Mutating a nanobody against UPF0250 protein HMPREF1052_1112

An isoleucine at the very end of the chain marked this site on UPF0250 protein HMPREF1052_1112 from Pasteurellaceae. It closed a largely hydrophobic strand that faced the nanobody together with the target's N-terminal helix.

Target sequence: MATEQDFEKLKEVMEFPAKMTFKVAGINREGLAADLVAVVQQYLKGDYTPRETKSSKGTYNSVSIDIVAENFDQVETLYKELAKVDGVKLVI

Starting nanobody: QVQLVESGGGLVQPGGSLRLSCAASRSDLVYLLMGWYRQAPGKERESVASHALAGMTDYADSVKGRFTISRDNAKNTVYLQMNSLKPEDTAVYYCTTDVYNQPEPSWGQGTQVTVSS

Every structure and binding effect here was computed, not measured. Numbering is sequential along each chain, not Kabat or IMGT. All mutations were in the binder, and each step was built on and compared with the reference, meaning the best design so far.

The first step, p.Leu33Phe + p.Ser50Gln, left the nanobody a weaker predicted binder. In CDR1, Phe33 rested against target Ile92 as leucine had, while Gln50 in CDR2 made fuller contact with target Leu90 than serine. The contacts did not explain the loss.

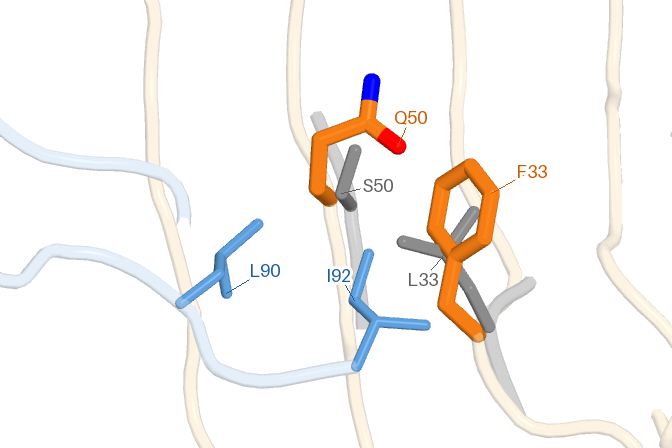
p.Leu33Phe + p.Ser50Gln beside target Leu90 and Ile92, with old side chains gray, new ones orange and target residues blue. Here and below, any dashes link polar atoms that lie close in one sampled model; the discussion ignores those that don't recur across predictions.

In terms of predicted binding, p.Leu33Ile + p.Tyr100His was a large setback. Leu33 had touched target Ile92, and Tyr100 in CDR3 had covered target Leu10, Val13 and Met14. The variant could not be placed reliably. A smaller, more polar ring may have suited that greasy patch poorly, though neither mutation was isolated.

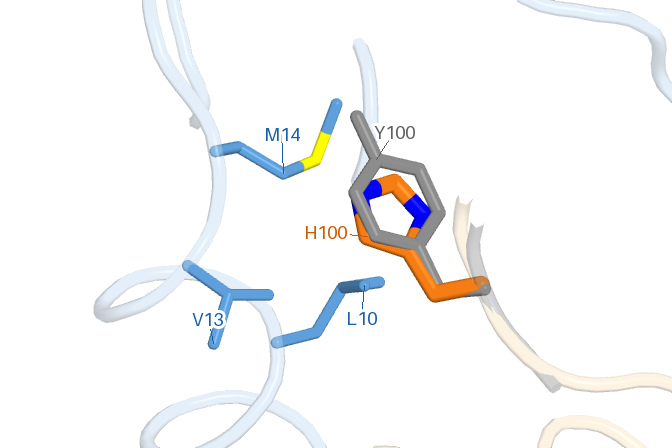
p.Tyr100His with target Leu10, Val13 and Met14.

On the computed evidence, p.Asp98Arg + p.Tyr100Gln seemed to hurt binding badly. In CDR3, Asp98's salt bridge to target Lys23 gave way to two neighboring positive charges. Gln100 only grazed target Leu10 and Val13 and missed Met14. Both repulsion and lost hydrophobic cover were plausible causes.

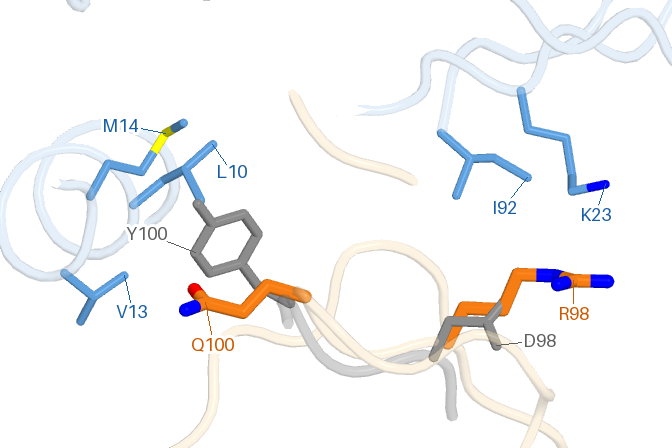
p.Asp98Arg + p.Tyr100Gln with target Leu10, Val13, Met14, Lys23 and Ile92.

The pair p.His51Met + p.Asp98Val made a stronger predicted binder and became the reference. Val98 gave up the salt bridge and settled against target Ile92, while CDR2 position 51 had no consistent target contact before or after. Framework Asn73 lost its hydrogen bond to target Asp6. Nonpolar packing may have outweighed both polar losses, but an indirect contribution from Met51 remained possible.

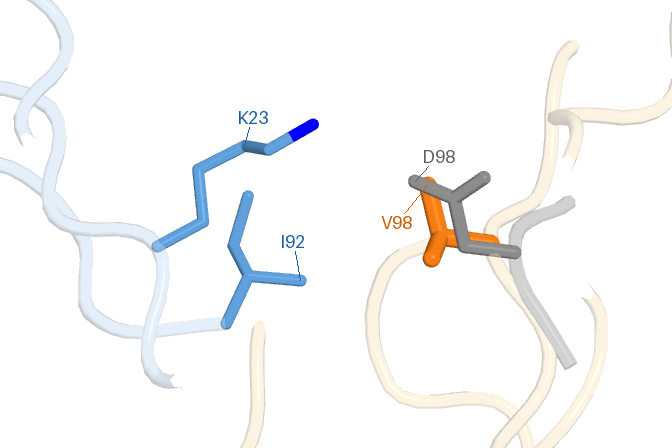
p.Asp98Val with target Lys23 and Ile92.

For modelled binding, p.Ala54Leu + p.Thr57Ile was an improvement, and both CDR2 mutations were kept. Ala54 had touched target Phe7, whereas Leu54 reached target Tyr79 and Lys80 and made a backbone hydrogen bond to Thr3. Position 57 stayed peripheral, brushing target Leu90. Binder Gly55 and Asn73 gained hydrogen bonds to target Thr3 and Ala2 respectively, and binder Val30 added contact with target Asp6. The loop seemed better seated near the target's N-terminus.

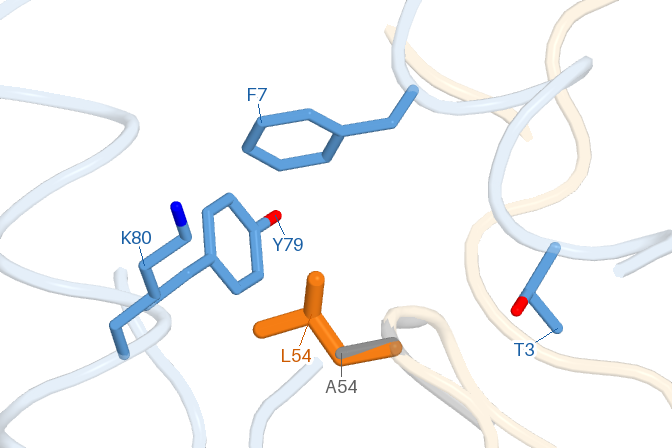
p.Ala54Leu with target Thr3, Phe7, Tyr79 and Lys80.

In the prediction, p.Ser27Thr + p.Leu32Ile + p.Ile57Leu + p.Tyr100Arg appeared to damage binding severely, and no dependable pose emerged. In the reference, Ser27 had made a backbone hydrogen bond to target Lys9, Leu32 had touched target Ile92, and Ile57 had contributed little contact. Those three swaps were conservative, so a charged arginine at Tyr100's hydrophobic patch was the likeliest cause.

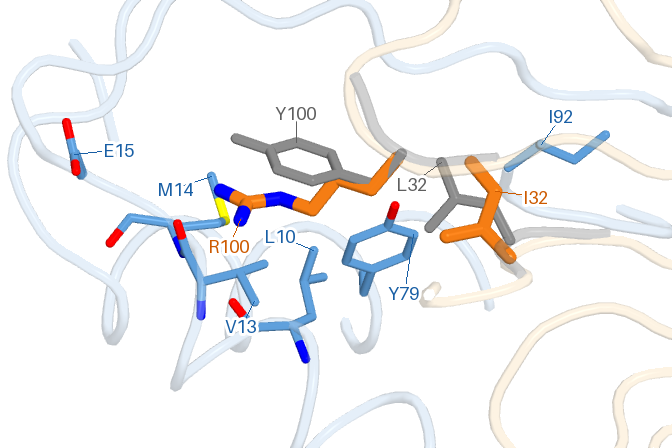
p.Leu32Ile + p.Tyr100Arg overlaid on the reference pose, with target Leu10, Val13, Met14 and Ile92.

With p.Leu29Ile + p.Leu53Arg, the nanobody became a far weaker predicted binder. Leu29 in CDR1 had only skimmed target Asp6 and Lys9, but Leu53 in CDR2 had nestled against target Phe7 and Tyr79. The variant's placement was uncertain, so the cost of burying a charge there was only a plausible explanation.

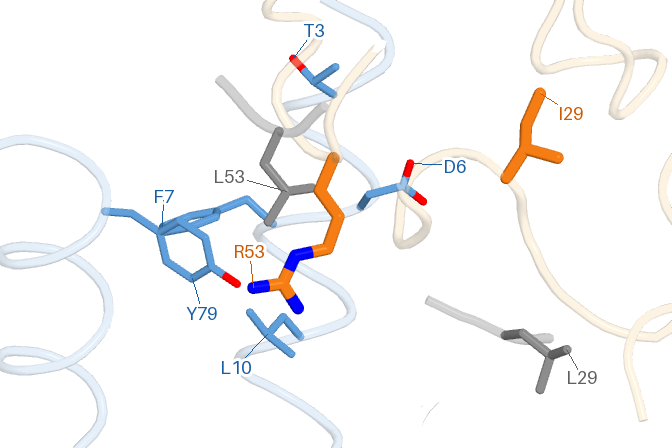
p.Leu29Ile + p.Leu53Arg overlaid on the reference pose, with target Asp6, Phe7, Leu10 and Tyr79.

In computed binding, p.Leu53Lys + p.Tyr100Ala fell far behind the reference, again without a trustworthy pose. Lysine put a charge where leucine had met the target's aromatic pair, and alanine removed the ring covering target Leu10, Val13 and Met14. Either could have been enough.

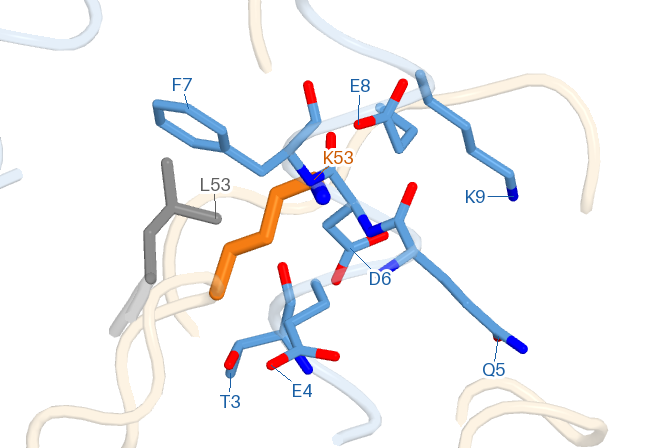
p.Leu53Lys overlaid on the reference pose, with target Thr3 through Lys9.

As modelled, p.Leu32Ile + p.Leu33Phe + p.Leu53Val + p.Gly55Ser seemed to hurt binding. The three hydrophobic positions kept their partners, Phe33 added target Leu90, and Ser55 added a hydrogen bond to target Thr3. Framework Arg71 also met target Ala2. However, binder Ser27 and Leu54 lost their backbone hydrogen bonds to target Lys9 and Thr3, which may have outweighed those gains.

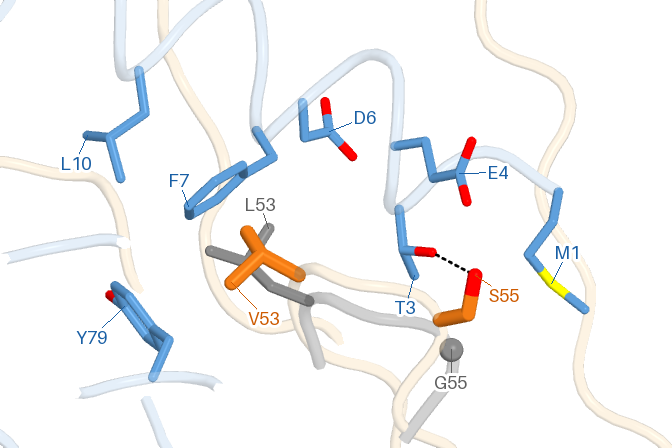
p.Leu53Val + p.Gly55Ser with target Met1, Thr3, Phe7 and Tyr79.

The step p.Leu53Ile + p.Glu104Gly left predicted binding about the same and was not kept. Ile53 added target Asp6 and Leu10 to Phe7 and Tyr79, while CDR3 position 104 had no lasting contact either way. Binder Asn73 picked up target Gln5, and Leu54 let go of target Lys80. Isoleucine looked tolerated, although its wider contact brought no net gain in this pair.

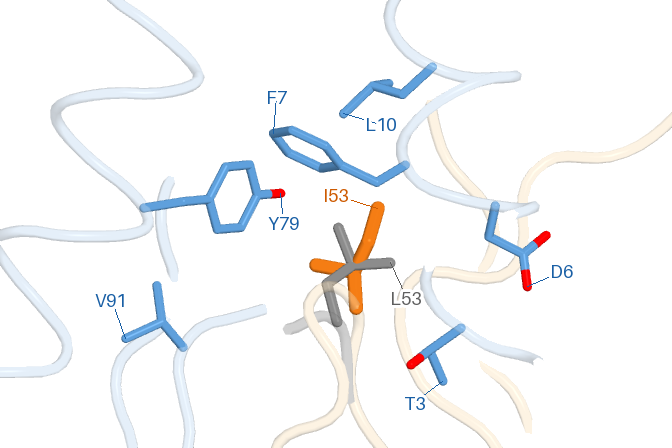
p.Leu53Ile with target Asp6, Phe7, Leu10 and Tyr79.

In terms of expected binding, p.Tyr31Ser + p.Leu53Phe was a step backward. Ser31 in CDR1 lost tyrosine's light touch on target Asp6. Phe53 reached the same target residues as Ile53 had, but the backbone hydrogen bonds of binder Ser27 and Leu54 disappeared, as did Val30's contact with target Asp6. Either the bulkier ring or the missing tyrosine may have unsettled the loops.

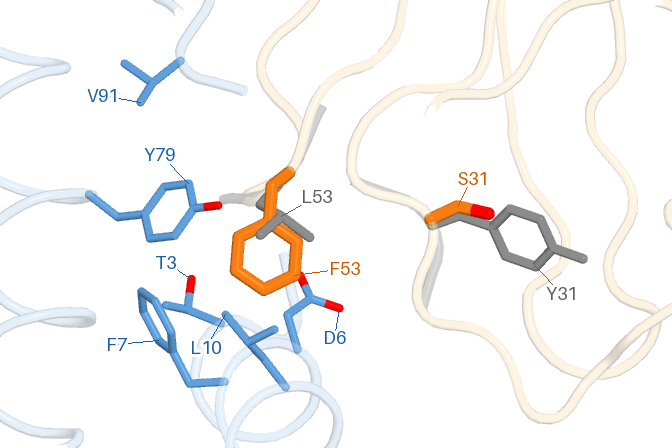
p.Tyr31Ser + p.Leu53Phe with target Asp6, Phe7, Leu10 and Tyr79.

The computed verdict on p.Ser27Leu + p.Leu29Met + p.Tyr31Asn + p.Tyr100Gln was that it seemed to hurt binding greatly. No reliable pose was found. The three original CDR1 residues had lain along target Asp6 and Lys9, and Tyr100 had covered the adjoining hydrophobic patch, so much of the surface facing that helix changed at once.

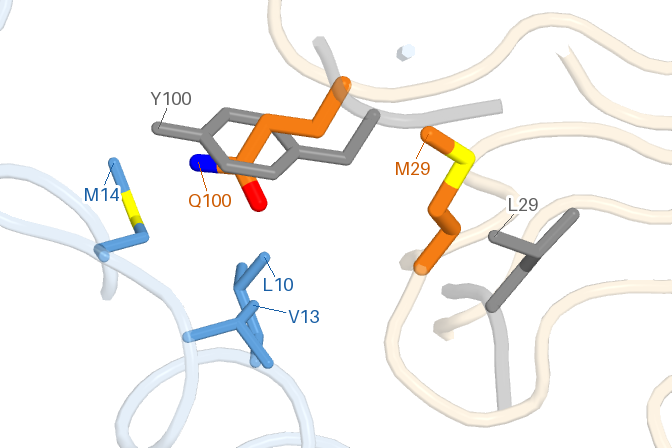
p.Leu29Met + p.Tyr100Gln with target Leu10, Val13 and Met14.

Together, p.Leu54Val + p.Asp58Ser gave a weaker predicted binder. Val54 only brushed target Thr3, Phe7, Tyr79 and Lys80, and lacked leucine's backbone hydrogen bond. In CDR2, Ser58 kept target Leu90 but lost Lys89, whose charge aspartate could have complemented. Binder Tyr31 gained a backbone hydrogen bond to target Asp6 and Asn73 touched target Gln5, apparently too little to offset the shorter side chains.

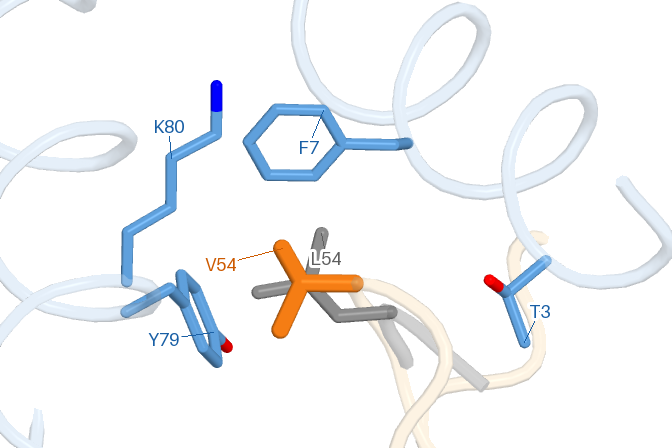
p.Leu54Val with target Thr3, Phe7, Tyr79 and Lys80.

For predicted binding, p.Leu53Trp + p.Gly55Trp + p.Asp58Trp + p.Val98Phe was a major loss. Every ring found target partners: Trp53 met Asp6, Leu10 and Tyr79; Trp55 met Ala2; Trp58 met Tyr60, Lys89 and Leu90; and Phe98 met Lys23 and Ile92. Yet the nanobody moved, losing the backbone hydrogen bonds at its positions 27, 54 and 55. The combined bulk probably did not fit the earlier arrangement.

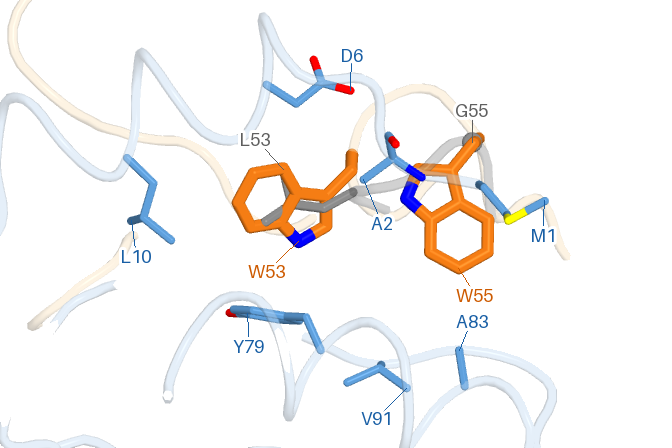
p.Leu53Trp + p.Gly55Trp with target Ala2, Asp6, Leu10 and Tyr79.

By prediction, p.Val30Lys + p.Ile57Asp looked very harmful to binding, and the variant had no convincing placement. Val30 in CDR1 had sat against target Asp6, Lys9 and Leu10, where lysine could have been crowded or repelled by Lys9. Asp57 also put a charge where isoleucine had brushed target Leu90.

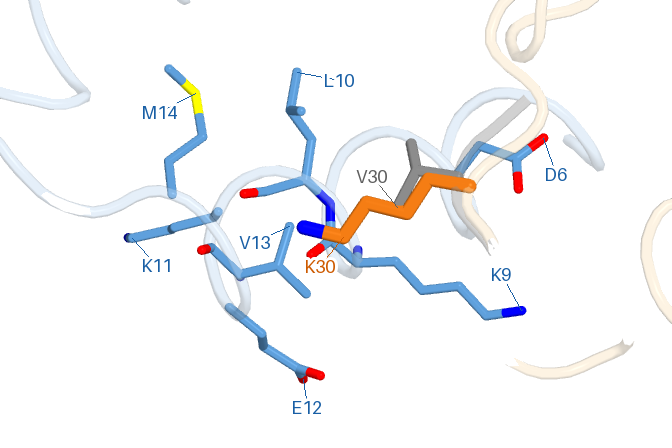
p.Val30Lys overlaid on the reference pose, with target Asp6, Lys9, Leu10 and Val13.

The combination p.Leu29Ile + p.Leu53Ile + p.Gly55Asp + p.Asn101Gly left the nanobody a stronger predicted binder and became the reference. Asp55 kept the backbone hydrogen bond to target Thr3, added bonds to that residue's side chain and the backbones of Ala2 and Thr3, and lay against Met1 and Ala2. Ile53 again spanned target Asp6, Phe7, Leu10 and Tyr79. Ile29 stayed marginal, and CDR3 position 101 made no persistent contact. Binder Tyr31 gained a backbone hydrogen bond to target Asp6 and Met51 reached target Ala2, while Leu54 lost target Lys80. Carboxylates readily accept hydrogen bonds from backbone amides and hydroxyls, making Asp55 a plausible contributor, but it was never tested alone.

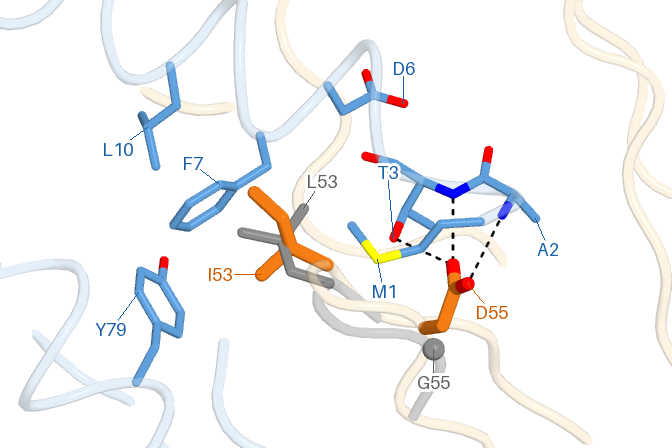
p.Leu53Ile + p.Gly55Asp with target Met1, Ala2, Thr3, Asp6, Phe7, Leu10 and Tyr79.

That design was the best overall, with a confidently modelled interface and far better predicted binding than the start. It carried p.Leu29Ile + p.His51Met + p.Leu53Ile + p.Ala54Leu + p.Gly55Asp + p.Thr57Ile + p.Asp98Val + p.Asn101Gly.

Final nanobody: QVQLVESGGGLVQPGGSLRLSCAASRSDIVYLLMGWYRQAPGKERESVASMAILDMIDYADSVKGRFTISRDNAKNTVYLQMNSLKPEDTAVYYCTTVVYGQPEPSWGQGTQVTVSS

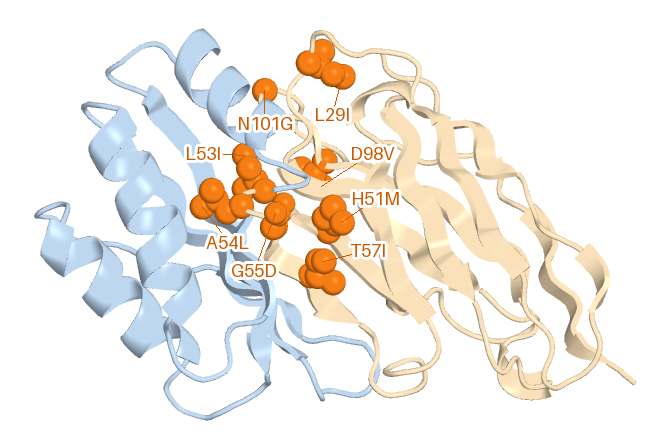
The whole final complex, with the target pale blue, the binder pale orange and side chains that differ from the start as orange spheres.

The predictions favored well-fitted hydrophobic side chains on three parts of the target. The Leu10, Val13 and Met14 patch took binder Tyr100, with Val30 alongside; every variant replacing either fared far worse, though always with other mutations present. Target Phe7 and Tyr79 suited leucine or isoleucine at binder position 53 and leucine at 54. The target's terminal strand took binder Leu32, Leu33 and Val98 around Ile92, with binder Met56 and Asp58 near Leu90.

Around that packing, the predictions favored hydrogen bonds from binder Leu54 and Asp55 to the target's N-terminus and from Ser27 to target Lys9. They argued against positive charges at binder positions 30, 53, 98 and 100, against shortening 54 and 58 together, and against loading CDR2 with large aromatics that added contact while backbone hydrogen bonds were lost.